Interviewer: The target is an iron ABC transporter ATP-binding protein: MADVARDHIIRVSDLTVGFGERLILDKLSLDVRKGEILGFVGPSGAGKSVLMRTIIGLMPKRSGHIEVMGIDLGSADADMRRGIERRWGILFQQGALFSSLTVRQNIQFPIREYLDVSQRLLDEITFAKLSMVGLKPEAIDLYPSELSGGMIKRVGLARALALDPEIVFLDEPTAGLDPIGAANFDDLVRTLQRTLGLTVFMVTHDLDSLYTACDRIAVLGDGKVIAVGTINDMRASQHPWLKSYFHGKRGRAAAG

The starting nanobody, numbered sequentially like the target, is: QVQLQESGGGLVQAGSSLRLACAATGSSSFFDLIGWYRQAPGKQRGMVAIIAGGGGALYADSVKGRFTISRDNAKNTVYLQMNSLKPEDTATYYCHAEKFRFGFDGFQLYDYWGQGTQVTVSS

Structure prediction before any mutation:
Amino acid sequence: MADVARDHIIRVSDLTVGFGERLILDKLSLDVRKGEILGFVGPSGAGKSVLMRTIIGLMPKRSGHIEVMGIDLGSADADMRRGIERRWGILFQQGALFSSLTVRQNIQFPIREYLDVSQRLLDEITFAKLSMVGLKPEAIDLYPSELSGGMIKRVGLARALALDPEIVFLDEPTAGLDPIGAANFDDLVRTLQRTLGLTVFMVTHDLDSLYTACDRIAVLGDGKVIAVGTINDMRASQHPWLKSYFHGKRGRAAAG
Amino acid sequence: QVQLQESGGGLVQAGSSLRLACAATGSSSFFDLIGWYRQAPGKQRGMVAIIAGGGGALYADSVKGRFTISRDNAKNTVYLQMNSLKPEDTATYYCHAEKFRFGFDGFQLYDYWGQGTQVTVSS
């Protein structure tokens, strides 16, 4: 028997998630390759964030399997799960900073949950992460109420990077940003992915992000992945929703 | 409706100990961040100690080594054990909690404050 080399870091197999009698995901399968930026897109209300939330353990599945870094999360004990969770970072929708903590404290939060390190080392890591996301060191003691929406997202990304993860999950990361801010954020994500070798799973409805930041796109429809490929594969598709989404007014603008 | 109720404050002599409790009602799950802030007359409210859902704790420099924050998940209650109290610890102590919620209208961060409990430390 020969083992086949695998380059995926996340594998979702026949995943079913629902609320009562309504199925949101219905035997959905998807692989995320190590080192790629995968954009996960679909119609509004189709459950794009449900997949991400289920992978990271915020929602229960009914059936199916989720493998991350070679480990089936459904059968992992608490120590295995903790080991995986420290190797991923999450940027939640709206940034999700604790309003009562400074930028410093927000970024240090995941480090304190997993490691027992000196305040000096915490501060050094914090300044490095601020620099990585293009924020000035003077921001370190500001509270979220003192930040612009773009700064909030960048602090959230710095927090997601705090433990030097291998995977970063981004939940609608450009939502609420103006077009220039969104483009700058997409460029930042691509730069970090290339420089650090990150795998990025991005839930988005932003066509510009798909064109500028994503290596592959996976499209959600009827509770399943209905297409996976490059932006060119999506634009060549005969699927009615894909034609409407990628060739409509917004799709043409994003291609320019 | 989430409510935070502080208890355990009072008047004590310097060097004494007190244990504050913050009981939470109206929430079916633990807060992502919960802890204690204090405000002395004429001063700004400042962080004393906070604890995360995963157990990580953060303390103000002025209380490190003297105060210990802990939580009881079964009772949905957070405690602040205050040892070696000093007159400068005199303040109104407030419980504060933050919770991320995934709702119909998306992801939201909610925060809650208690009404406060007085701690007075006499020399």

Designer: Every structure and effect on binding here is a computed prediction, not a measurement.

Interviewer: Is changing the binder's F to Y at position 102 and F to T at 107 likely to strengthen binding?

Designer: Yes, likely. In CDR3, Y102 keeps the old ring's contacts with target R53, L58 and F92. T107 only grazes target F92 and A96, where phenylalanine rested, while binder L109 gains contact with target S99. These contacts don't clearly explain the gain. This mutant becomes the parent sequence.

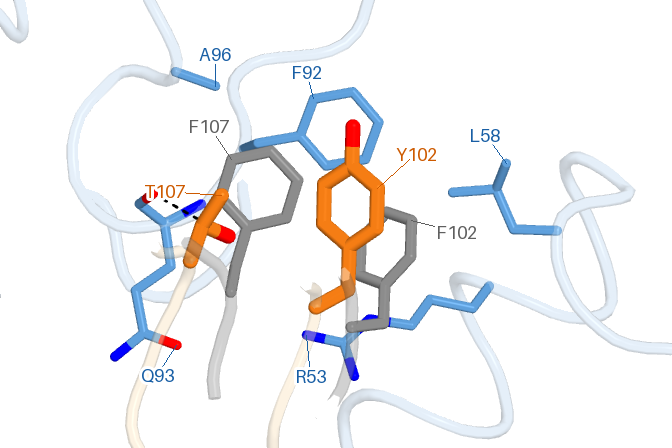
F to Y at 102 and F to T at 107 near target R53, L58, F92 and A96, with old side chains gray, new ones orange and target residues blue. Here and below, any dashes link polar atoms that lie close in one sampled model; the description keeps to bonds found in a majority of the models.

Interviewer: Assuming a mutant with F to R at position 100 and Y back to F at 102 were built, would it be predicted to bind better than the parent sequence?

Designer: Probably not; it would fall short. Binder F100 lies against target A96, L97 and F98. Arginine gives up that hydrophobic fit and brings positive charge near target R159. Position 102 keeps its partners, so I suspect the arginine, though it isn't isolated.

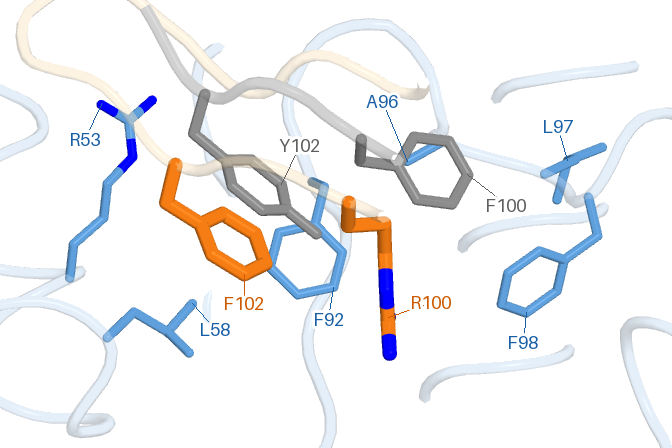
F to R at 100 and Y to F at 102, with target R53, F92, A96 and F98.

Interviewer: True or false: D to G at position 32 with Y to G at 102 weakens predicted binding.

Designer: True, it is predicted to become much weaker, with no reliable bound arrangement. Glycine removes both the CDR1 side chain touching target F98 and the ring against target R53, L58 and F92. It may also loosen the loops. Either change could be responsible.

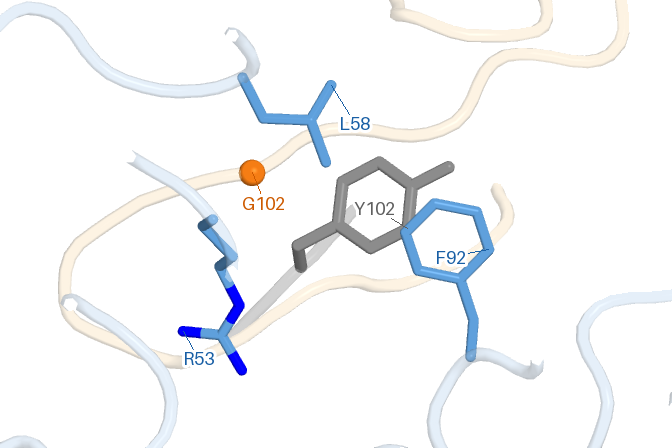
Y to G at 102, with target R53, L58 and F92.

Interviewer: Should F to S at position 30 with K to R at 99 be considered a gain-of-binding mutant?

Designer: No, the predicted effect is neutral. Neither binder position touches the target consistently, before or after, which may explain why. The parent sequence stays.

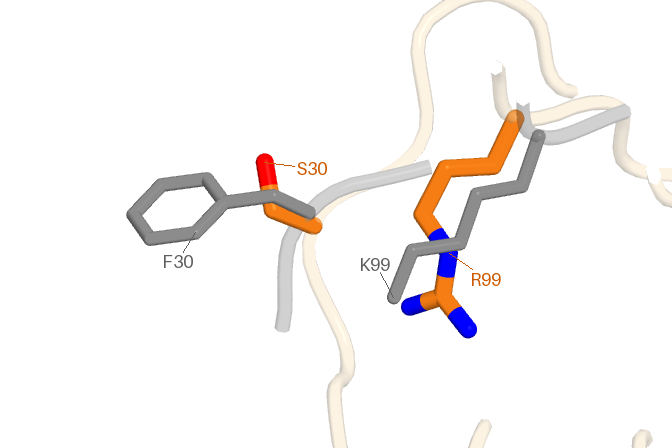
F to S at 30 and K to R at 99, with no target residue close enough to draw.

Interviewer: Are G to R at position 54 and F to L at 104 likely to strengthen binding?

Designer: Yes, likely. In CDR2, G54 hardly reaches target E113. Arginine forms a salt bridge with target E85, lies along E113 and Y114, and hydrogen-bonds to E113 through its backbone. Those acids may offset the like charge of nearby target R82. In CDR3, L104 touches target V50 more lightly than phenylalanine does. Arginine is the plausible driver, but the changes come together, and both carry forward.

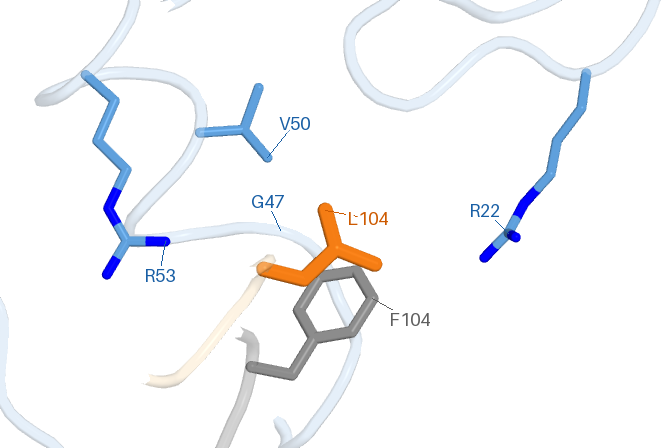
F to L at 104, with target R22, V50 and R53.

Interviewer: If A to L at position 52 were built, would it be expected to outbind the parent sequence?

Designer: Probably not; they'd be even. This CDR2 alanine contacts target F109 and E113, whereas leucine contacts F109 and R112. Binder H96 gains a hydrogen bond to target S100, but binder L33 loses target F109 and binder G56 loses its bond to E113. The trades may cancel, and alanine stays.

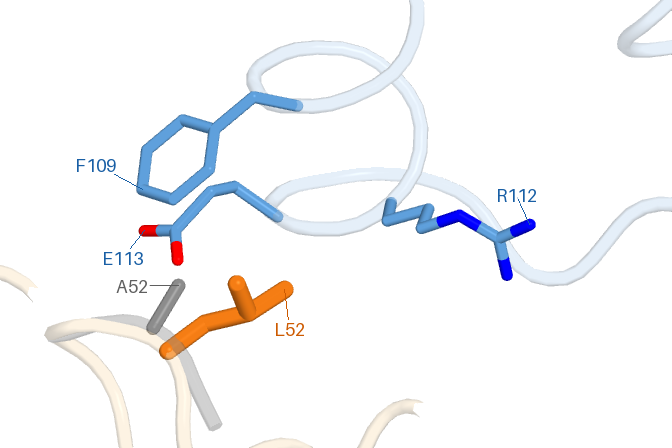
A to L at 52, with target F109, R112 and E113.

Interviewer: True or false: G to T at position 106 is expected to make the nanobody a weaker binder.

Designer: False, it is predicted to bind more strongly. Glycine only brushes target R53 and Q93, while T106 hydrogen-bonds to both through its backbone. Its CDR3 neighbours gain bonds too, D105 to the target's K48 backbone and T107 to Q93. Threonine is less flexible and may hold the loop in a suitable shape. It joins the parent sequence.

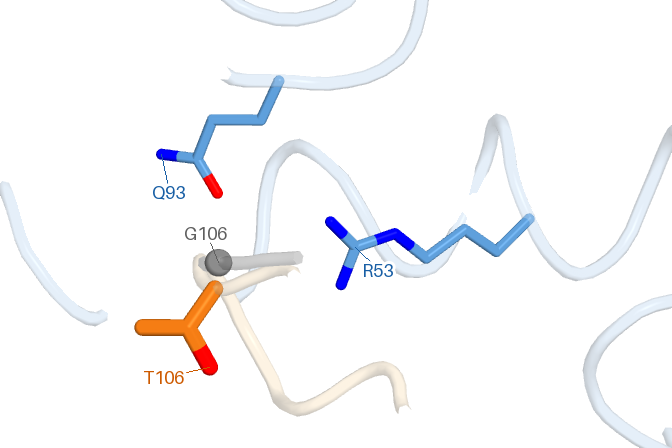
G to T at 106, with target R53 and Q93.

Interviewer: Do E to L at position 98 and D to E at 105 count as a gain of binding?

Designer: No, the mutant is predicted to lose binding. Binder E98, in CDR3, hydrogen-bonds to target S99 and S100. Leucine still touches target F98 but cannot make those bonds. E105 adds a salt bridge to target K48 and bonds to the backbone of A46 and G47, which apparently doesn't compensate.

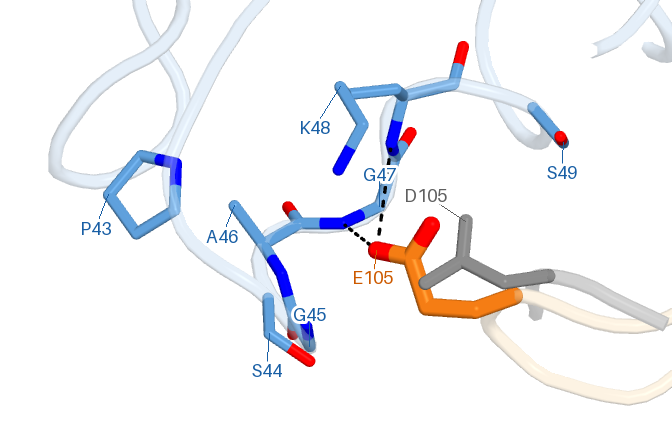
D to E at 105, with target G45, A46, G47 and K48.

Interviewer: Is G to R at position 53 likely to strengthen binding?

Designer: No, probably neutral. Like glycine, arginine at this CDR2 position only skims target E113, and it forms no salt bridge. Being near an acid seems insufficient, and the change is dropped.

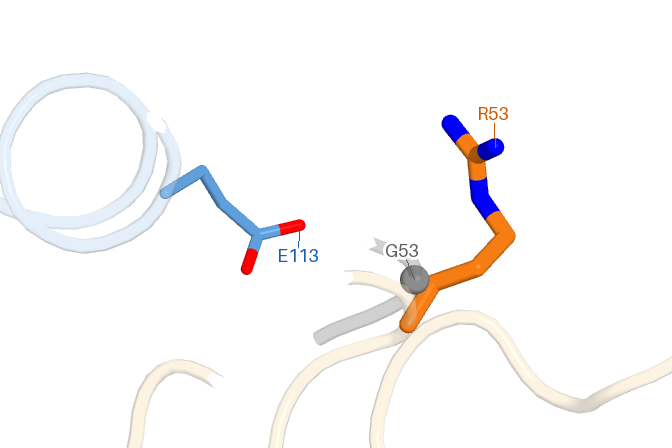
G to R at 53, with target E113.

Interviewer: Would a mutant with L to F at position 33 beat the parent sequence in predicted binding?

Designer: Most likely, yes, by a large margin. This CDR1 residue keeps the same partners, target F98, L101 and F109, but the larger aromatic ring probably fills that hydrophobic patch better. Binder H96 gains a hydrogen bond to target S100, and binder F100 gains contact with target L97. Binder D105 loses its bonds to target G45 and K48, evidently an affordable loss. F33 carries forward.

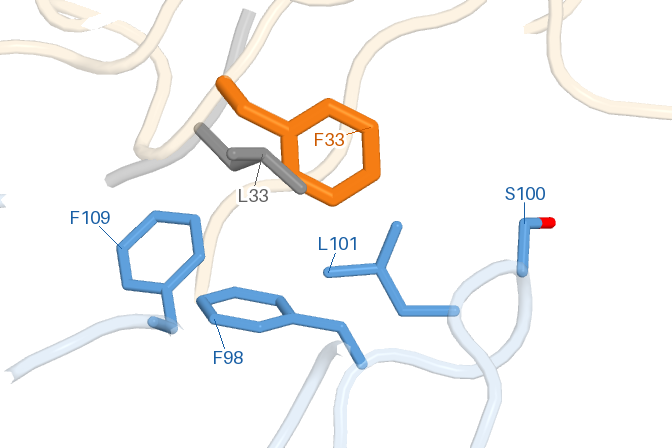
L to F at 33, with target F98, S100, L101 and F109.

Interviewer: True or false: E to W at position 98 with D to A at 105 weakens modelled binding.

Designer: True, predicted binding falls sharply, and no dependable complex emerges. Tryptophan cannot reproduce glutamate's bonds to target S99 and S100, and may crowd them. Binder D105 now bonds to target Q93 only through its backbone, which alanine could also do, so position 98 is the likelier cause.

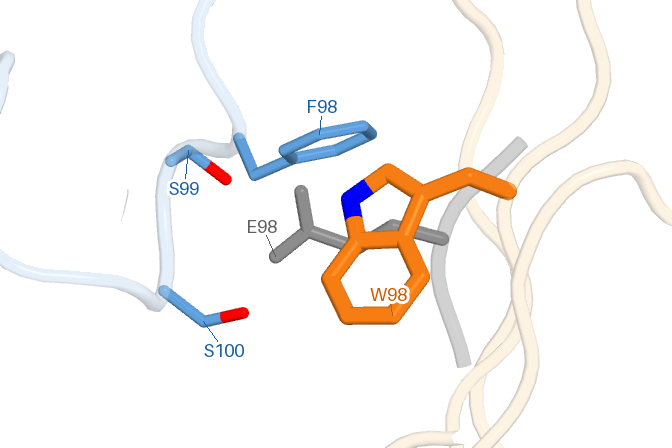
E to W at 98, with target F98, S99 and S100.

Interviewer: Should D to N at position 32 be considered a gain-of-binding change?

Designer: No, it is expected to lose binding. Both residues rest against target F98, so the contacts don't explain it. The prediction favors aspartate even over its neutral counterpart.

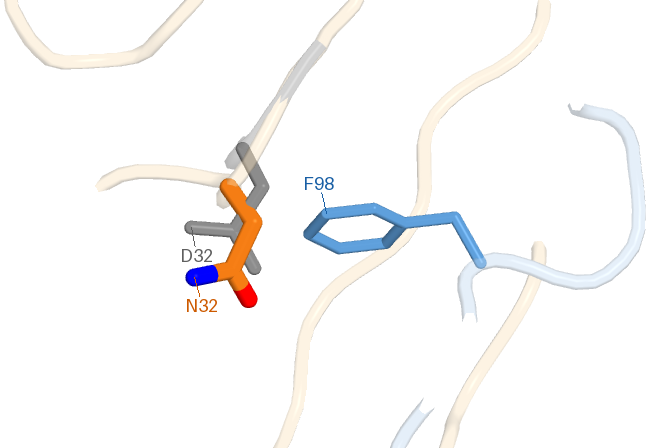
D to N at 32, with target F98.

Interviewer: Take E to N at position 98, F to Y at 100, T to S at 106 and D to S at 111. Are they likely to strengthen binding?

Designer: No, they probably weaken it greatly. In CDR3, the shorter N98 loses the bonds to target S99 and S100, and Y100 leaves target L97 and F98 for F92, keeping A96. S106 retains the backbone bond to target R53, while S111 loses a faint contact with S99. Blame can't be assigned, but every mutant replacing binder E98 has done worse.

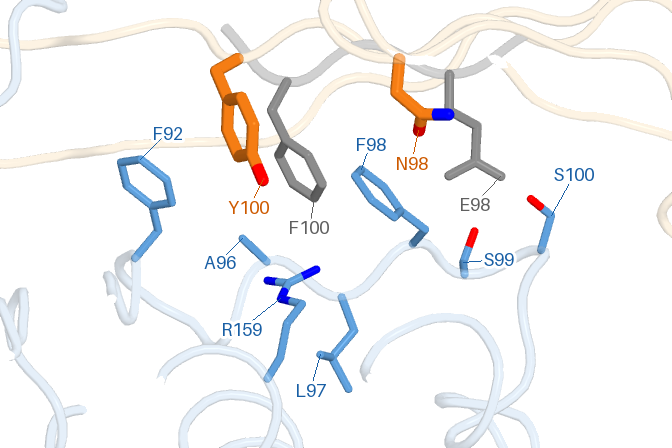
F to Y at 100 and E to N at 98, with target F92, A96, F98, S99 and S100.

Interviewer: If R to Y at position 54 were built, would it be expected to bind better than the parent sequence?

Designer: Probably not; it would fall far short, with no convincing placement on the target. Arginine here pairs with target E85 and E113 and hydrogen-bonds to Y114. Tyrosine lacks the charge. Since earlier designs dock with glycine here, the rigid ring may also fit badly.

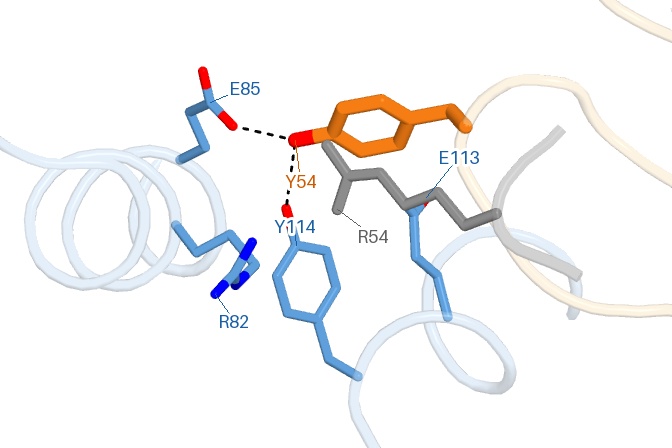
R to Y at 54, with target R82, E85, E113 and Y114.

Interviewer: True or false: L to E at position 58 with D to T at 105 is expected to weaken binding.

Designer: False; predicted binding barely shifts. In CDR2, E58 keeps leucine's contacts with target Q105 and R112, adding a hydrogen bond and a salt bridge respectively. T105 retains the backbone bond to target Q93. Losses elsewhere, including binder I50 against target L101, may offset the additions, as may the cost of stripping water from charged groups. Neither change is kept.

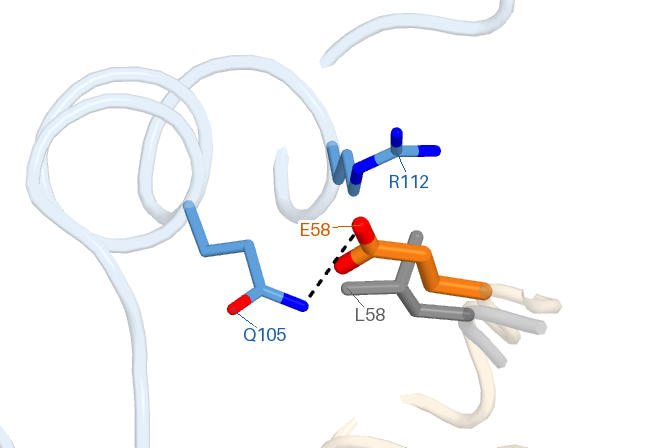
L to E at 58, with target Q105 and R112.

Interviewer: Should A to L at position 52, L to I at 58, Q to E at 108 and D to V at 111 be considered a gain-of-binding mutant?

Designer: Yes, it is predicted to gain binding. Alanine touches target F109, while L52 spans F109, R112 and E113. I58 keeps target R112 but releases Q105. In CDR3, position 108 still has no consistent contact, and 111 still only grazes target S99. Leucine at 52 was neutral alone in an earlier parent sequence, so the gain may depend on context. All four carry forward.

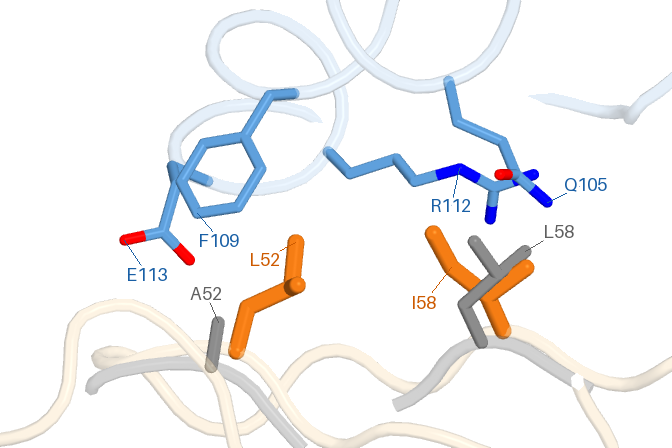
A to L at 52 and L to I at 58, with target Q105, F109, R112 and E113.

Interviewer: Which design is best overall?

Designer: That last mutant, predicted to bind far better than the start, with a confidently modelled interface: QVQLQESGGGLVQAGSSLRLACAATGSSSFFDFIGWYRQAPGKQRGMVAIILGRGGAIYADSVKGRFTISRDNAKNTVYLQMNSLKPEDTATYYCHAEKFRYGLDTTELYVYWGQGTQVTVSS

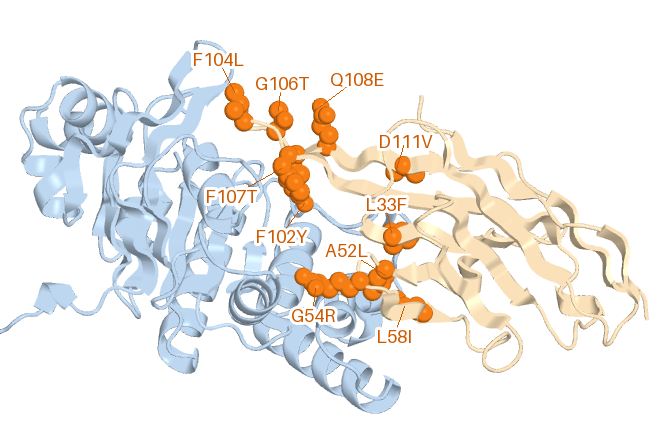
The final complex, with the target pale blue, the binder pale orange and side chains that differ from the start as orange spheres.

Interviewer: What does this target want from a binder?

Designer: The predictions favor hydrophobic cover around target F98, L101 and F109, especially phenylalanine at binder position 33, with F100 and D32 also against target F98. They favor glutamate at binder 98 for target S99 and S100, and arginine at binder 54 for target E85 and E113. In CDR3, they favor a ring at 102 against target R53, L58 and F92, and threonine at 106, whose backbone engages R53.

They argue against asparagine at binder 32 and tyrosine at 54. From combined changes, they also caution against replacing E98, putting arginine at 100, or reducing 32 and 102 to glycine. Extra salt bridges from binder 58 or 105 bring no predicted gain in the mutants carrying them.